The target was a glutaredoxin from Erythrobacteraceae.

Target sequence: MANVEIYTKDYCPYCHLAKSILRQHGADYNEHSLTEYPELFRDMVARADGRMTVPQIFIDGVPIGGADQLSTMEEQGKLKELLQRKQAA

Starting antibody Fv, numbered sequentially along VH and along VL: VH: EVQLVQSGAEVKKPGESLKISCKGSGYTFTHSIFGWVRQMPGKGLEWMGLIDPEVDETEYSPSFQGQVTISADKSITTAYLQWSSLKASDTAMYYCARLSRRNPELEMSWGQGTLVTVSS VL: DIVMTQTPLSSPVTLGQPASISCRSSQSLNEDPGKSQLSWLQQRPGQPPRLLIYEASSRASGVPDRFSGSGAGTDFTLKISRVEAEDVGVYYCMQMWDGPPTFGGGTKVEIK

Predicted starting complex, target first:
Amino acid sequence: MANVEIYTKDYCPYCHLAKSILRQHGADYNEHSLTEYPELFRDMVARADGRMTVPQIFIDGVPIGGADQLSTMEEQGKLKELLQRKQAA
Amino acid sequence: EVQLVQSGAEVKKPGESLKISCKGSGYTFTHSIFGWVRQMPGKGLEWMGLIDPEVDETEYSPSFQGQVTISADKSITTAYLQWSSLKASDTAMYYCARLSRRNPELEMSWGQGTLVTVSS
Amino acid sequence: DIVMTQTPLSSPVTLGQPASISCRSSQSLNEDPGKSQLSWLQQRPGQPPRLLIYEASSRASGVPDRFSGSGAGTDFTLKISRVEAEDVGVYYCMQMWDGPPTFGGGTKVEIK
């Protein structure tokens, strides 16, 4: 399984939705709570090409975007393959 | 297409318990987040909290934490809002709302509402 | 919590005339230079709320183009270019930027 990271805040319905999608595909994601660790905000923004909203999802370090982008990948059948892909280098 | 059907209106006395329901359709229940919203008579909307039925996780707005219980039963595709001891101030319309996945659009589906009346 | 303040409380309008509703937040809802996490809801008499506008200016599916949203930061506006009888109801702004979602107090649009 790929290495999955998600940046979240408390009281974020779309963060819950994104985590639900990931869990249904068997992903054990690493959650970075900006509510608990607000110092991670700048790191998220830098990694997400300036995007400041949550959630922000990364699969094997590749920025996927938010819940909308994740859902689109699921609908297109691309998410399962990406989560099962092994990183070579 | 998701349709949310809420349980019928309730007339209760202070101190009684109550559980109201919101039944969603089929396969989309577990890919959705369900929220509860209160509208007191003649007043605006207030977010109470949410549940992710897939993993049975809840999150409450601070003013509702400890005042209600949000739960779900995914075997019958139903979310619940529950009081252990009703107060007259709980008299309100209660809506459930579903958030679905759409890029870049937020889709919200709302139940028809459940009127709860609490009086002596 | 972010406080959302709507004005006016009531907007009586002649059929076919415009209406304008203001919403102000206690904190900026923008990311710099992003889109605001601000939605507009319509509640017709006896009906549940309905999404009209998301991200301050994007119309939800099926919403007529006489509805438009604008604004950024702390100041947002919903406009109805020509009010029709079916537009009677209460309009709410809602933020999902930070903390629990919060709503404005509502603006009643009615035909005079």

None of these binders was made or assayed; all structures and binding effects are computed predictions.

In step 1, the complex bearing VH p.Glu59Trp/VL p.Gly99Ile was predicted to be looser than with the reference, the best design so far and at this point the starting Fv. The mutations put hydrophobic bulk in place of an acid in CDR-H2 and a flexible glycine in CDR-L3. Neither Fv could be placed reliably on the target, so contacts offered no explanation.

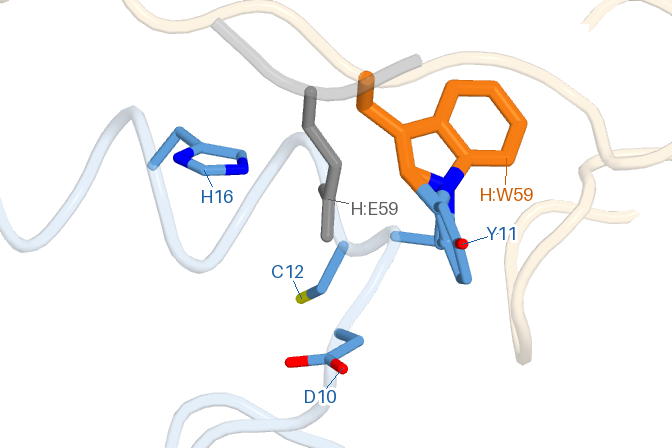
VH p.Glu59Trp, with the old side chain in gray, the new one in orange, and target Asp10, Tyr11, Cys12 and His16 in blue. In every panel, a dashed line is a polar contact in that particular model; the discussion ignores those that don't recur across predictions.

Versus the reference, the VL p.Gly99Val variant of step 2 was probably the weaker binder. Valine branches close to the backbone and restricts a loop more than glycine does, but its position against the target was uncertain.

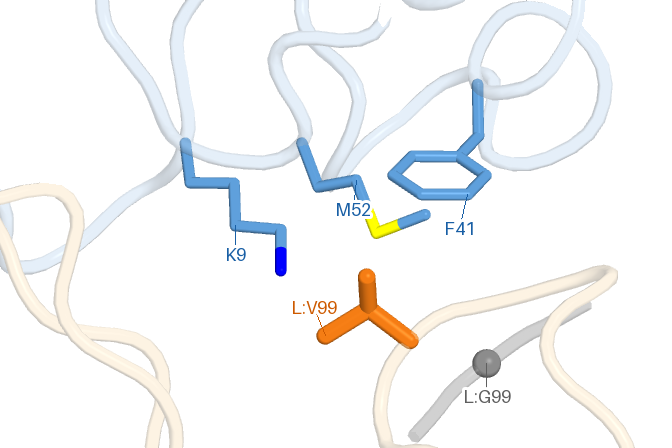
VL p.Gly99Val with target Lys9, Phe41 and Met52, the old binder overlaid on the new pose.

The VH p.Asp52Phe/VH p.Arg101Trp mutant of step 3 was expected to bind less avidly than the reference. Charged residues in CDR-H2 and CDR-H3 both became large aromatics. No dependable pose emerged, and the loss could not be assigned to either mutation.

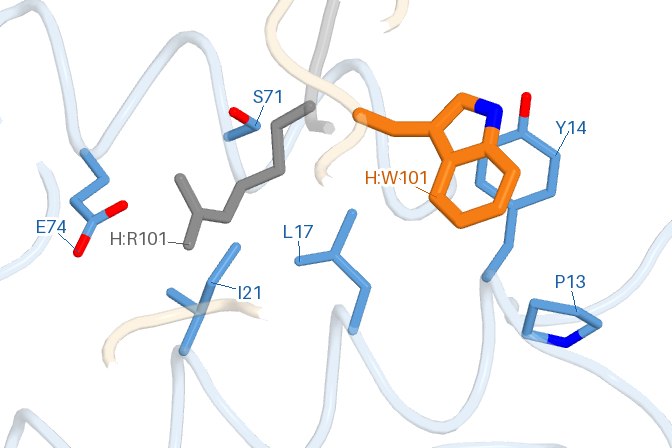
VH p.Arg101Trp with target Pro13, Tyr14, Leu17, Ile21, Ser71 and Glu74.

After VL p.Gly99Tyr in step 4, the modelled binder held the target more loosely than the reference did. An aromatic ring thus suited this CDR-L3 position less well than glycine, and the binding geometry remained unresolved.

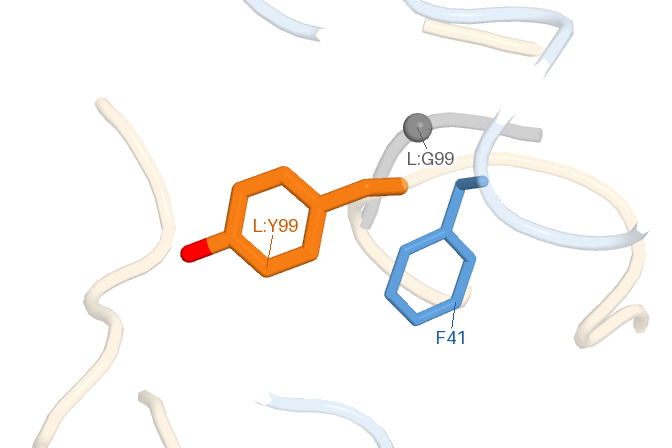
VL p.Gly99Tyr with target Phe41, the old binder overlaid on the new pose.

Carrying VH p.Val55Gln in step 5, the computed complex appeared about as stable as the reference. The longer, polar CDR-H2 side chain lay against target Arg23 and hydrogen-bonded to target Tyr29. These defined contacts brought no evident advantage, and valine was retained.

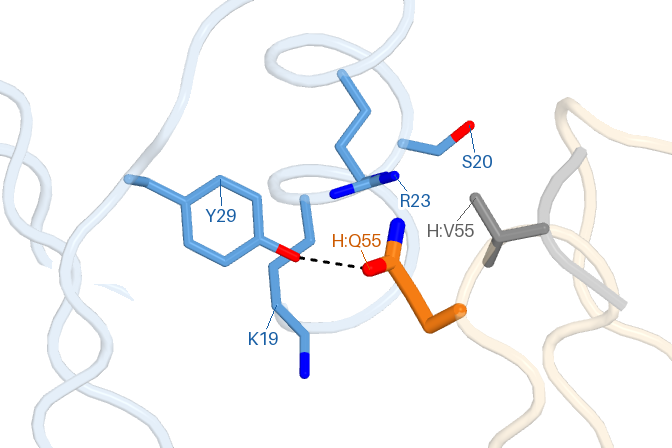
VH p.Val55Gln with target Lys19, Ser20, Arg23 and Tyr29.

In step 6, the complex bearing VL p.Gly99Thr was predicted to be about as tight as the reference. Threonine is shaped much like valine but carries a hydroxyl, so branching alone seemed unlikely to explain the valine result. The pose was still uncertain, and glycine stayed.

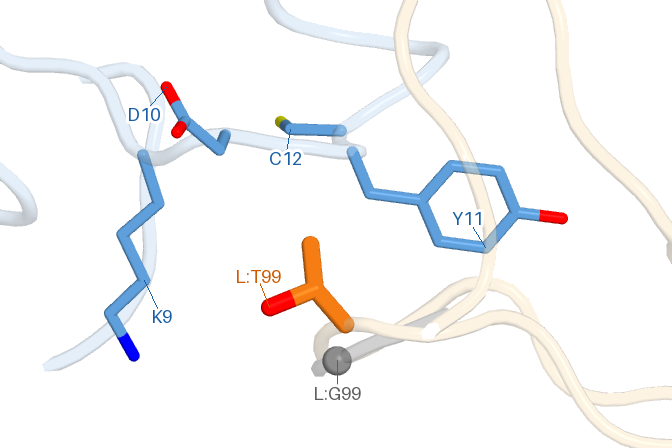
VL p.Gly99Thr with target Lys9, Asp10, Tyr11 and Cys12, the old binder overlaid on the new pose.

Against the reference, the VH p.Glu59Trp variant of step 7 was predicted to be the weaker binder. This isolated one mutation from step 1: replacing the CDR-H2 carboxylate with an indole was unfavorable by itself. No trustworthy contacts showed whether lost charge or added bulk mattered.

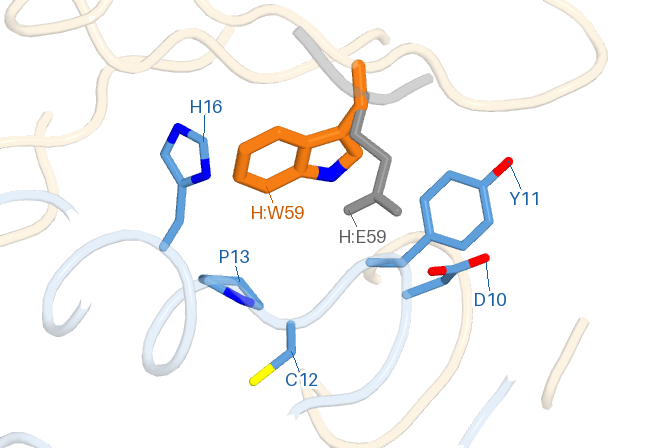
VH p.Glu59Trp with target Asp10, Tyr11, Cys12, Pro13 and His16.

The VL p.Gly99Ile mutant of step 8 was expected to bind less avidly than the reference. The other half of step 1, a branched hydrocarbon in CDR-L3, was therefore also unfavorable alone, again without a settled pose.

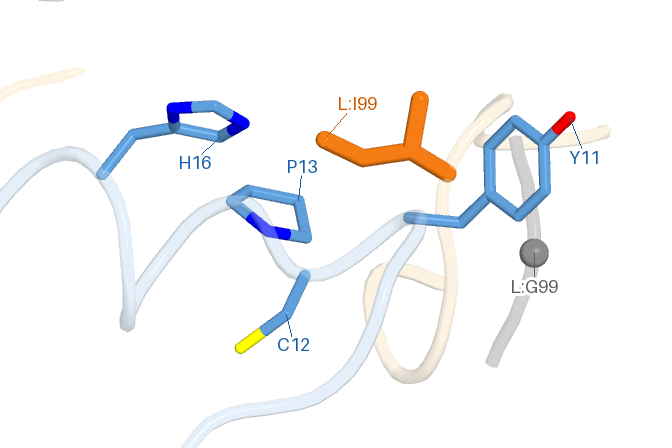
VL p.Gly99Ile with target Tyr11, Cys12, Pro13 and His16, the old binder overlaid on the new pose.

After VH p.Glu54Val/VH p.Leu99Lys in step 9, the binder was predicted to hold on more loosely than the reference. Removing an acid from CDR-H2 and adding a lysine to CDR-H3 made the Fv more positive. The docking was too uncertain to link either change to the result.

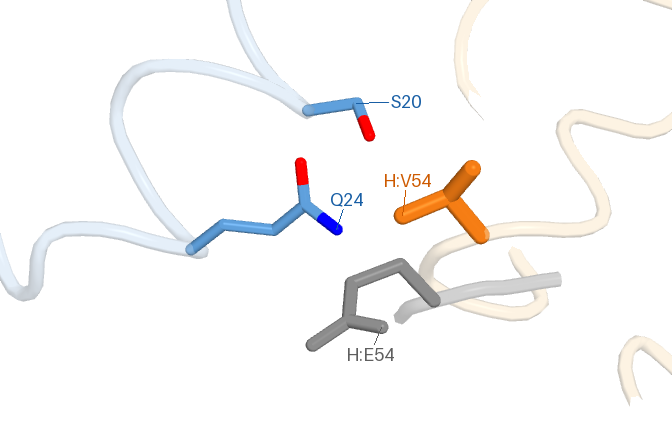
VH p.Glu54Val with target Ser20 and Gln24.

Carrying VL p.Gly99Ala in step 10, the modelled complex appeared less stable than the reference. Alanine, valine, isoleucine and tyrosine had all fared worse than glycine, while threonine had roughly matched it. The position may disfavor largely hydrophobic side chains, although no reliable structure supported that inference.

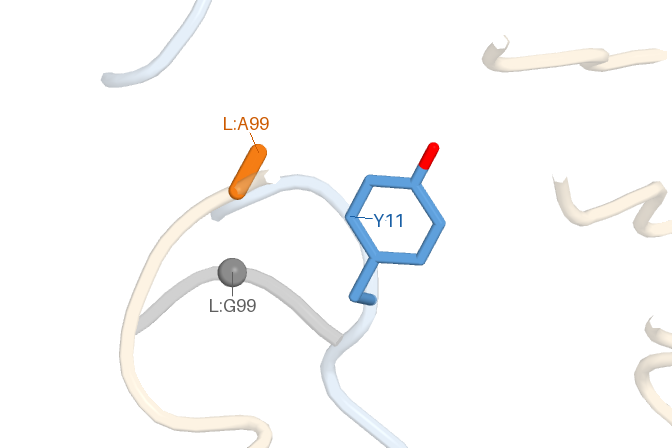
VL p.Gly99Ala with target Tyr11.

In step 11, the complex bearing VH p.Arg101Leu was predicted to be far tighter than with the reference. Whereas the arginine form had no well-defined placement, VH Leu101 in CDR-H3 nestled against target Tyr14, Leu17, Ala67 and Ser71. This largely nonpolar patch of helix residues plausibly suited a compact hydrocarbon better than a long, charged side chain that is costly to bury. Tryptophan had been tried here only alongside another mutation, so its own effect was unknown. The leucine variant became the reference.

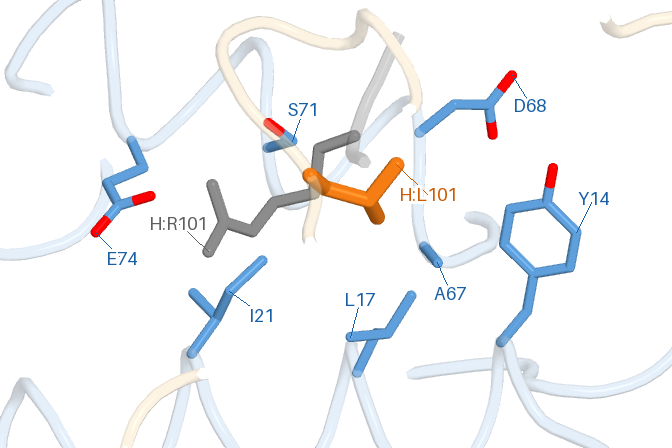
VH p.Arg101Leu with target Tyr14, Leu17, Ile21, Ala67, Asp68, Ser71 and Glu74.

Versus that reference, the VH p.Asn103Gly/VL p.Pro33Glu variant of step 12 was predicted to be much the stronger binder. VH Gly103 kept the backbone hydrogen bond to target Ser71 but gave up the asparagine's contact with target Glu75. In CDR-L1, proline had simply rested on target Arg51, whereas VL Glu33 formed a salt bridge with it. Neighboring VL Asp32 gained packing against that arginine and hydrogen bonds to target Thr53 and the target Met52 backbone. Packing was lost between VH Glu59 and target His16, and between VH Pro104 and target Asp68. Better charge pairing with the target loop may have contributed, but neither mutation was tried alone. Both were carried forward.

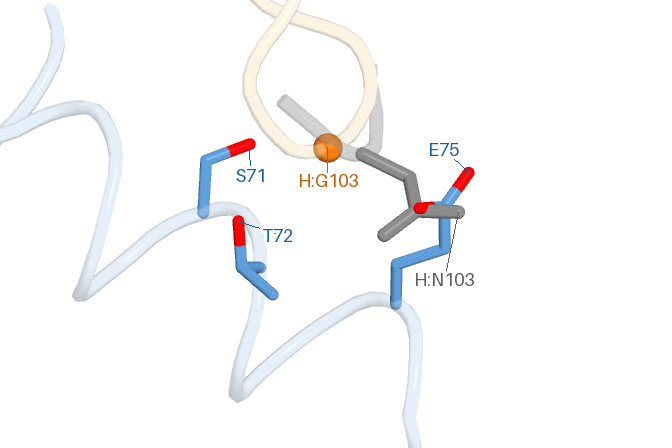
VH p.Asn103Gly with target Ser71, Thr72 and Glu75.

The VH p.Asp52Thr/VL p.Asp32Asn mutant of step 13 was expected to bind less avidly than the new reference. VH Asp52 had formed a salt bridge with target Arg23; threonine instead touched and hydrogen-bonded to target His16. VL Asp32 had packed against target Arg51 and Thr53 and hydrogen-bonded to the target's Met52 and Thr53 backbone and Thr53 and Gln56 side chains. Asparagine merely leaned on Met52. VH Glu54 gained contact with target Ser20 and Gln24, and VH Val55 with target Lys19, while VH Leu106 left target Tyr14. The new contacts apparently did not compensate for those of the carboxylates, though each mutation's share was unclear.

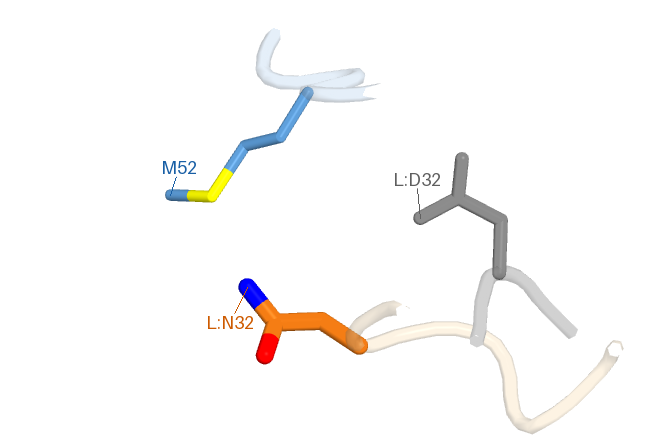
VL p.Asp32Asn with target Met52, the old binder overlaid on the new pose.

After VH p.Gly103Tyr in step 14, the modelled binder held the target far more loosely than the reference did. The ring lay against target Thr72 and Glu75, but the backbone hydrogen bond to target Ser71 disappeared. VL Asp32 also lost its bond to target Gln56, while VH Glu59 regained packing with target His16. Both asparagine and glycine had allowed the Ser71 bond, suggesting that the bulky ring kept the CDR-H3 backbone from seating against this helix.

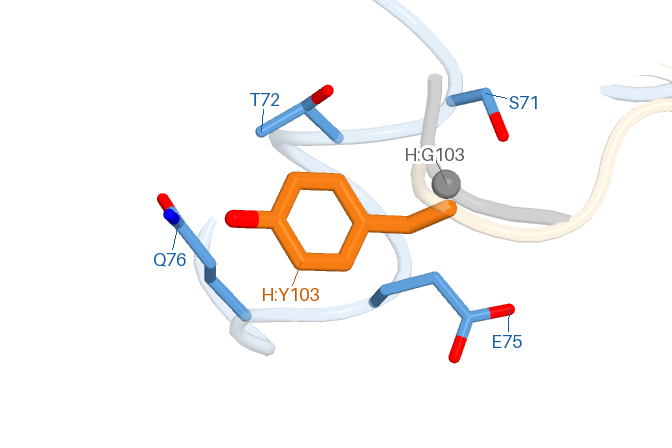
VH p.Gly103Tyr with target Ser71, Thr72, Glu75 and Gln76.

Carrying VH p.His31Tyr in step 15, the computed complex appeared about as stable as the reference. Either ring at this CDR-H1 position packed against target Gln24, but histidine hydrogen-bonded to that glutamine and tyrosine to target Glu74. The exchange seemed roughly even, and histidine was kept.

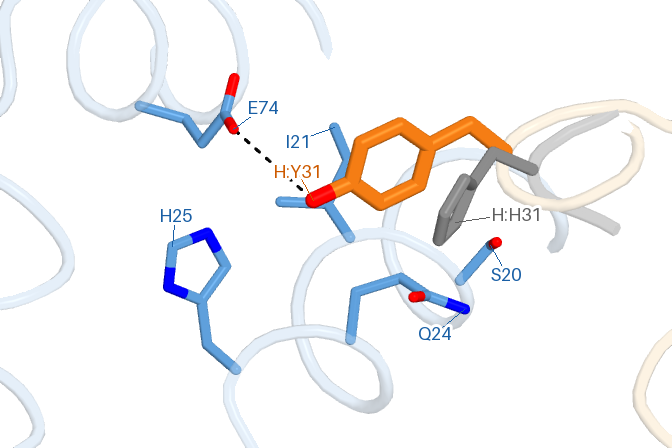
VH p.His31Tyr with target Ser20, Ile21, Gln24, His25 and Glu74.

In step 16, the complex bearing VL p.Asp32Tyr/VL p.Met96Trp was predicted to be looser than with the reference. VL Tyr32 lost the aspartate's hydrogen-bond network and only grazed target Asp49, Gly50 and Arg51, although VL Glu31 picked up packing and a hydrogen bond with target Thr53. In CDR-L3, methionine had contacted target Pro13 and Tyr14, whereas tryptophan reached only the proline. Both larger residues seemed to fit less well, but their effects could not be separated.

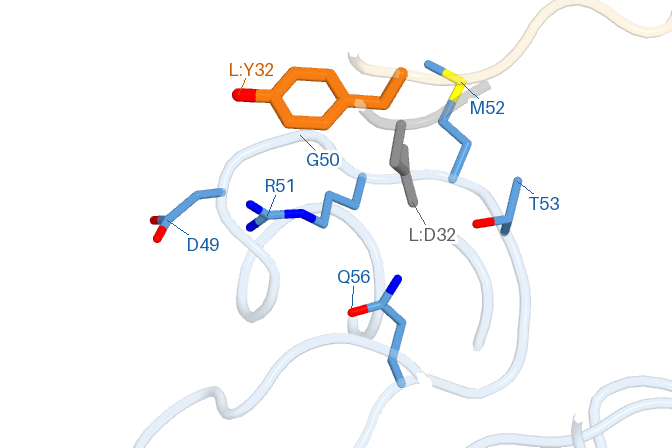
VL p.Asp32Tyr with target Asp49, Gly50, Arg51, Met52, Thr53 and Gln56.

Versus the reference, the VL p.Trp97Asp variant of step 17 was predicted to be the stronger binder. The CDR-L3 tryptophan had covered target Met52 and Thr53, while aspartate only brushed target Lys9. CDR-L1 contacts shifted: VL Asn30 met target Thr53, and VL Glu31 made a backbone-to-backbone hydrogen bond with target Met52. VL Asp32 lost its hydrogen bonds to both of those target residues and came near the like charge of target Asp68. Removing the indole may have let CDR-L1 settle against the target loop, but these mixed changes did not clearly explain the gain. The mutation was kept.

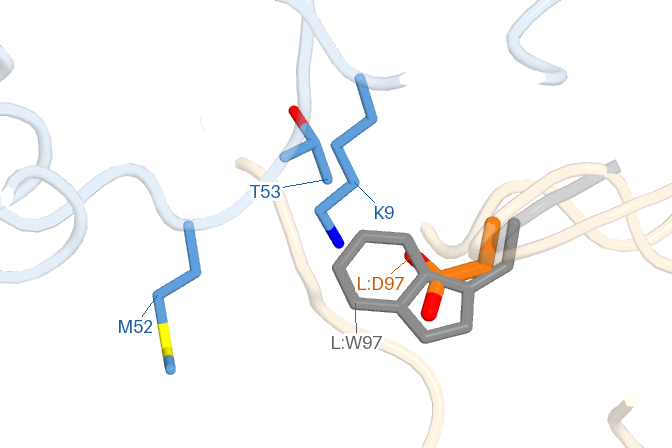
VL p.Trp97Asp with target Lys9, Met52 and Thr53.

The best-ranked design of the series carried VH p.Arg101Leu/VH p.Asn103Gly/VL p.Pro33Glu/VL p.Trp97Asp. It had a confidently modelled interface and was predicted to bind far better than the starting Fv.

Its sequence: VH: EVQLVQSGAEVKKPGESLKISCKGSGYTFTHSIFGWVRQMPGKGLEWMGLIDPEVDETEYSPSFQGQVTISADKSITTAYLQWSSLKASDTAMYYCARLSLRGPELEMSWGQGTLVTVSS VL: DIVMTQTPLSSPVTLGQPASISCRSSQSLNEDEGKSQLSWLQQRPGQPPRLLIYEASSRASGVPDRFSGSGAGTDFTLKISRVEAEDVGVYYCMQMDDGPPTFGGGTKVEIK

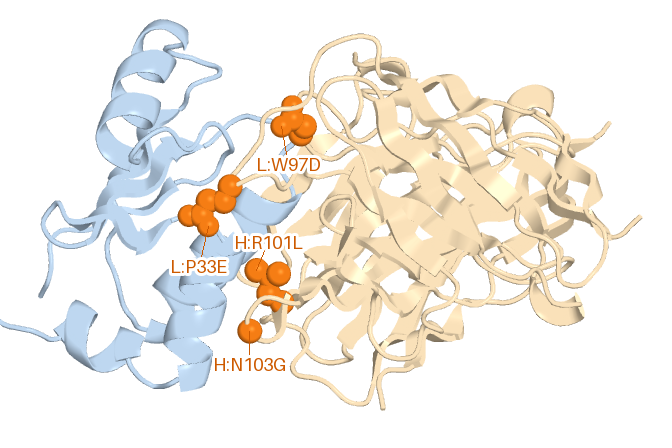
The whole final complex, with the target in pale blue, the binder in pale orange, and side chains that differ from the start as orange spheres.

Overall, the predictions favored a compact hydrophobic center flanked by acids facing the target's basic residues. The clearest single preference was leucine over arginine at VH 101, against target Tyr14, Leu17 and Ala67. Nearby, VH Ile33, VH Leu50, VH Leu106 and VL Met96 supplied nonpolar packing around target Pro13 and Tyr14. At VH 103, the favored design had glycine, with its backbone bonded to target Ser71.

Around this center, VL Asp32 and Glu33 paired with target Arg51, VH Asp52 and Glu54 with target Arg23, and VL Asp98 with target Lys9, although none of these acids was varied alone. Single mutations did support aspartate over tryptophan at VL 97, and glutamate over tryptophan at VH 59, where the final model showed hydrogen bonds to target His16 and the target Tyr11 backbone. Tyrosine at VH 31, glutamine at VH 55 and threonine at VL 99 were tolerated without benefit. The predictions argued against tyrosine at VH 103, against largely hydrophobic replacements for VL Gly99 in the starting Fv, and against the paired mutations that removed acids facing the target's arginines.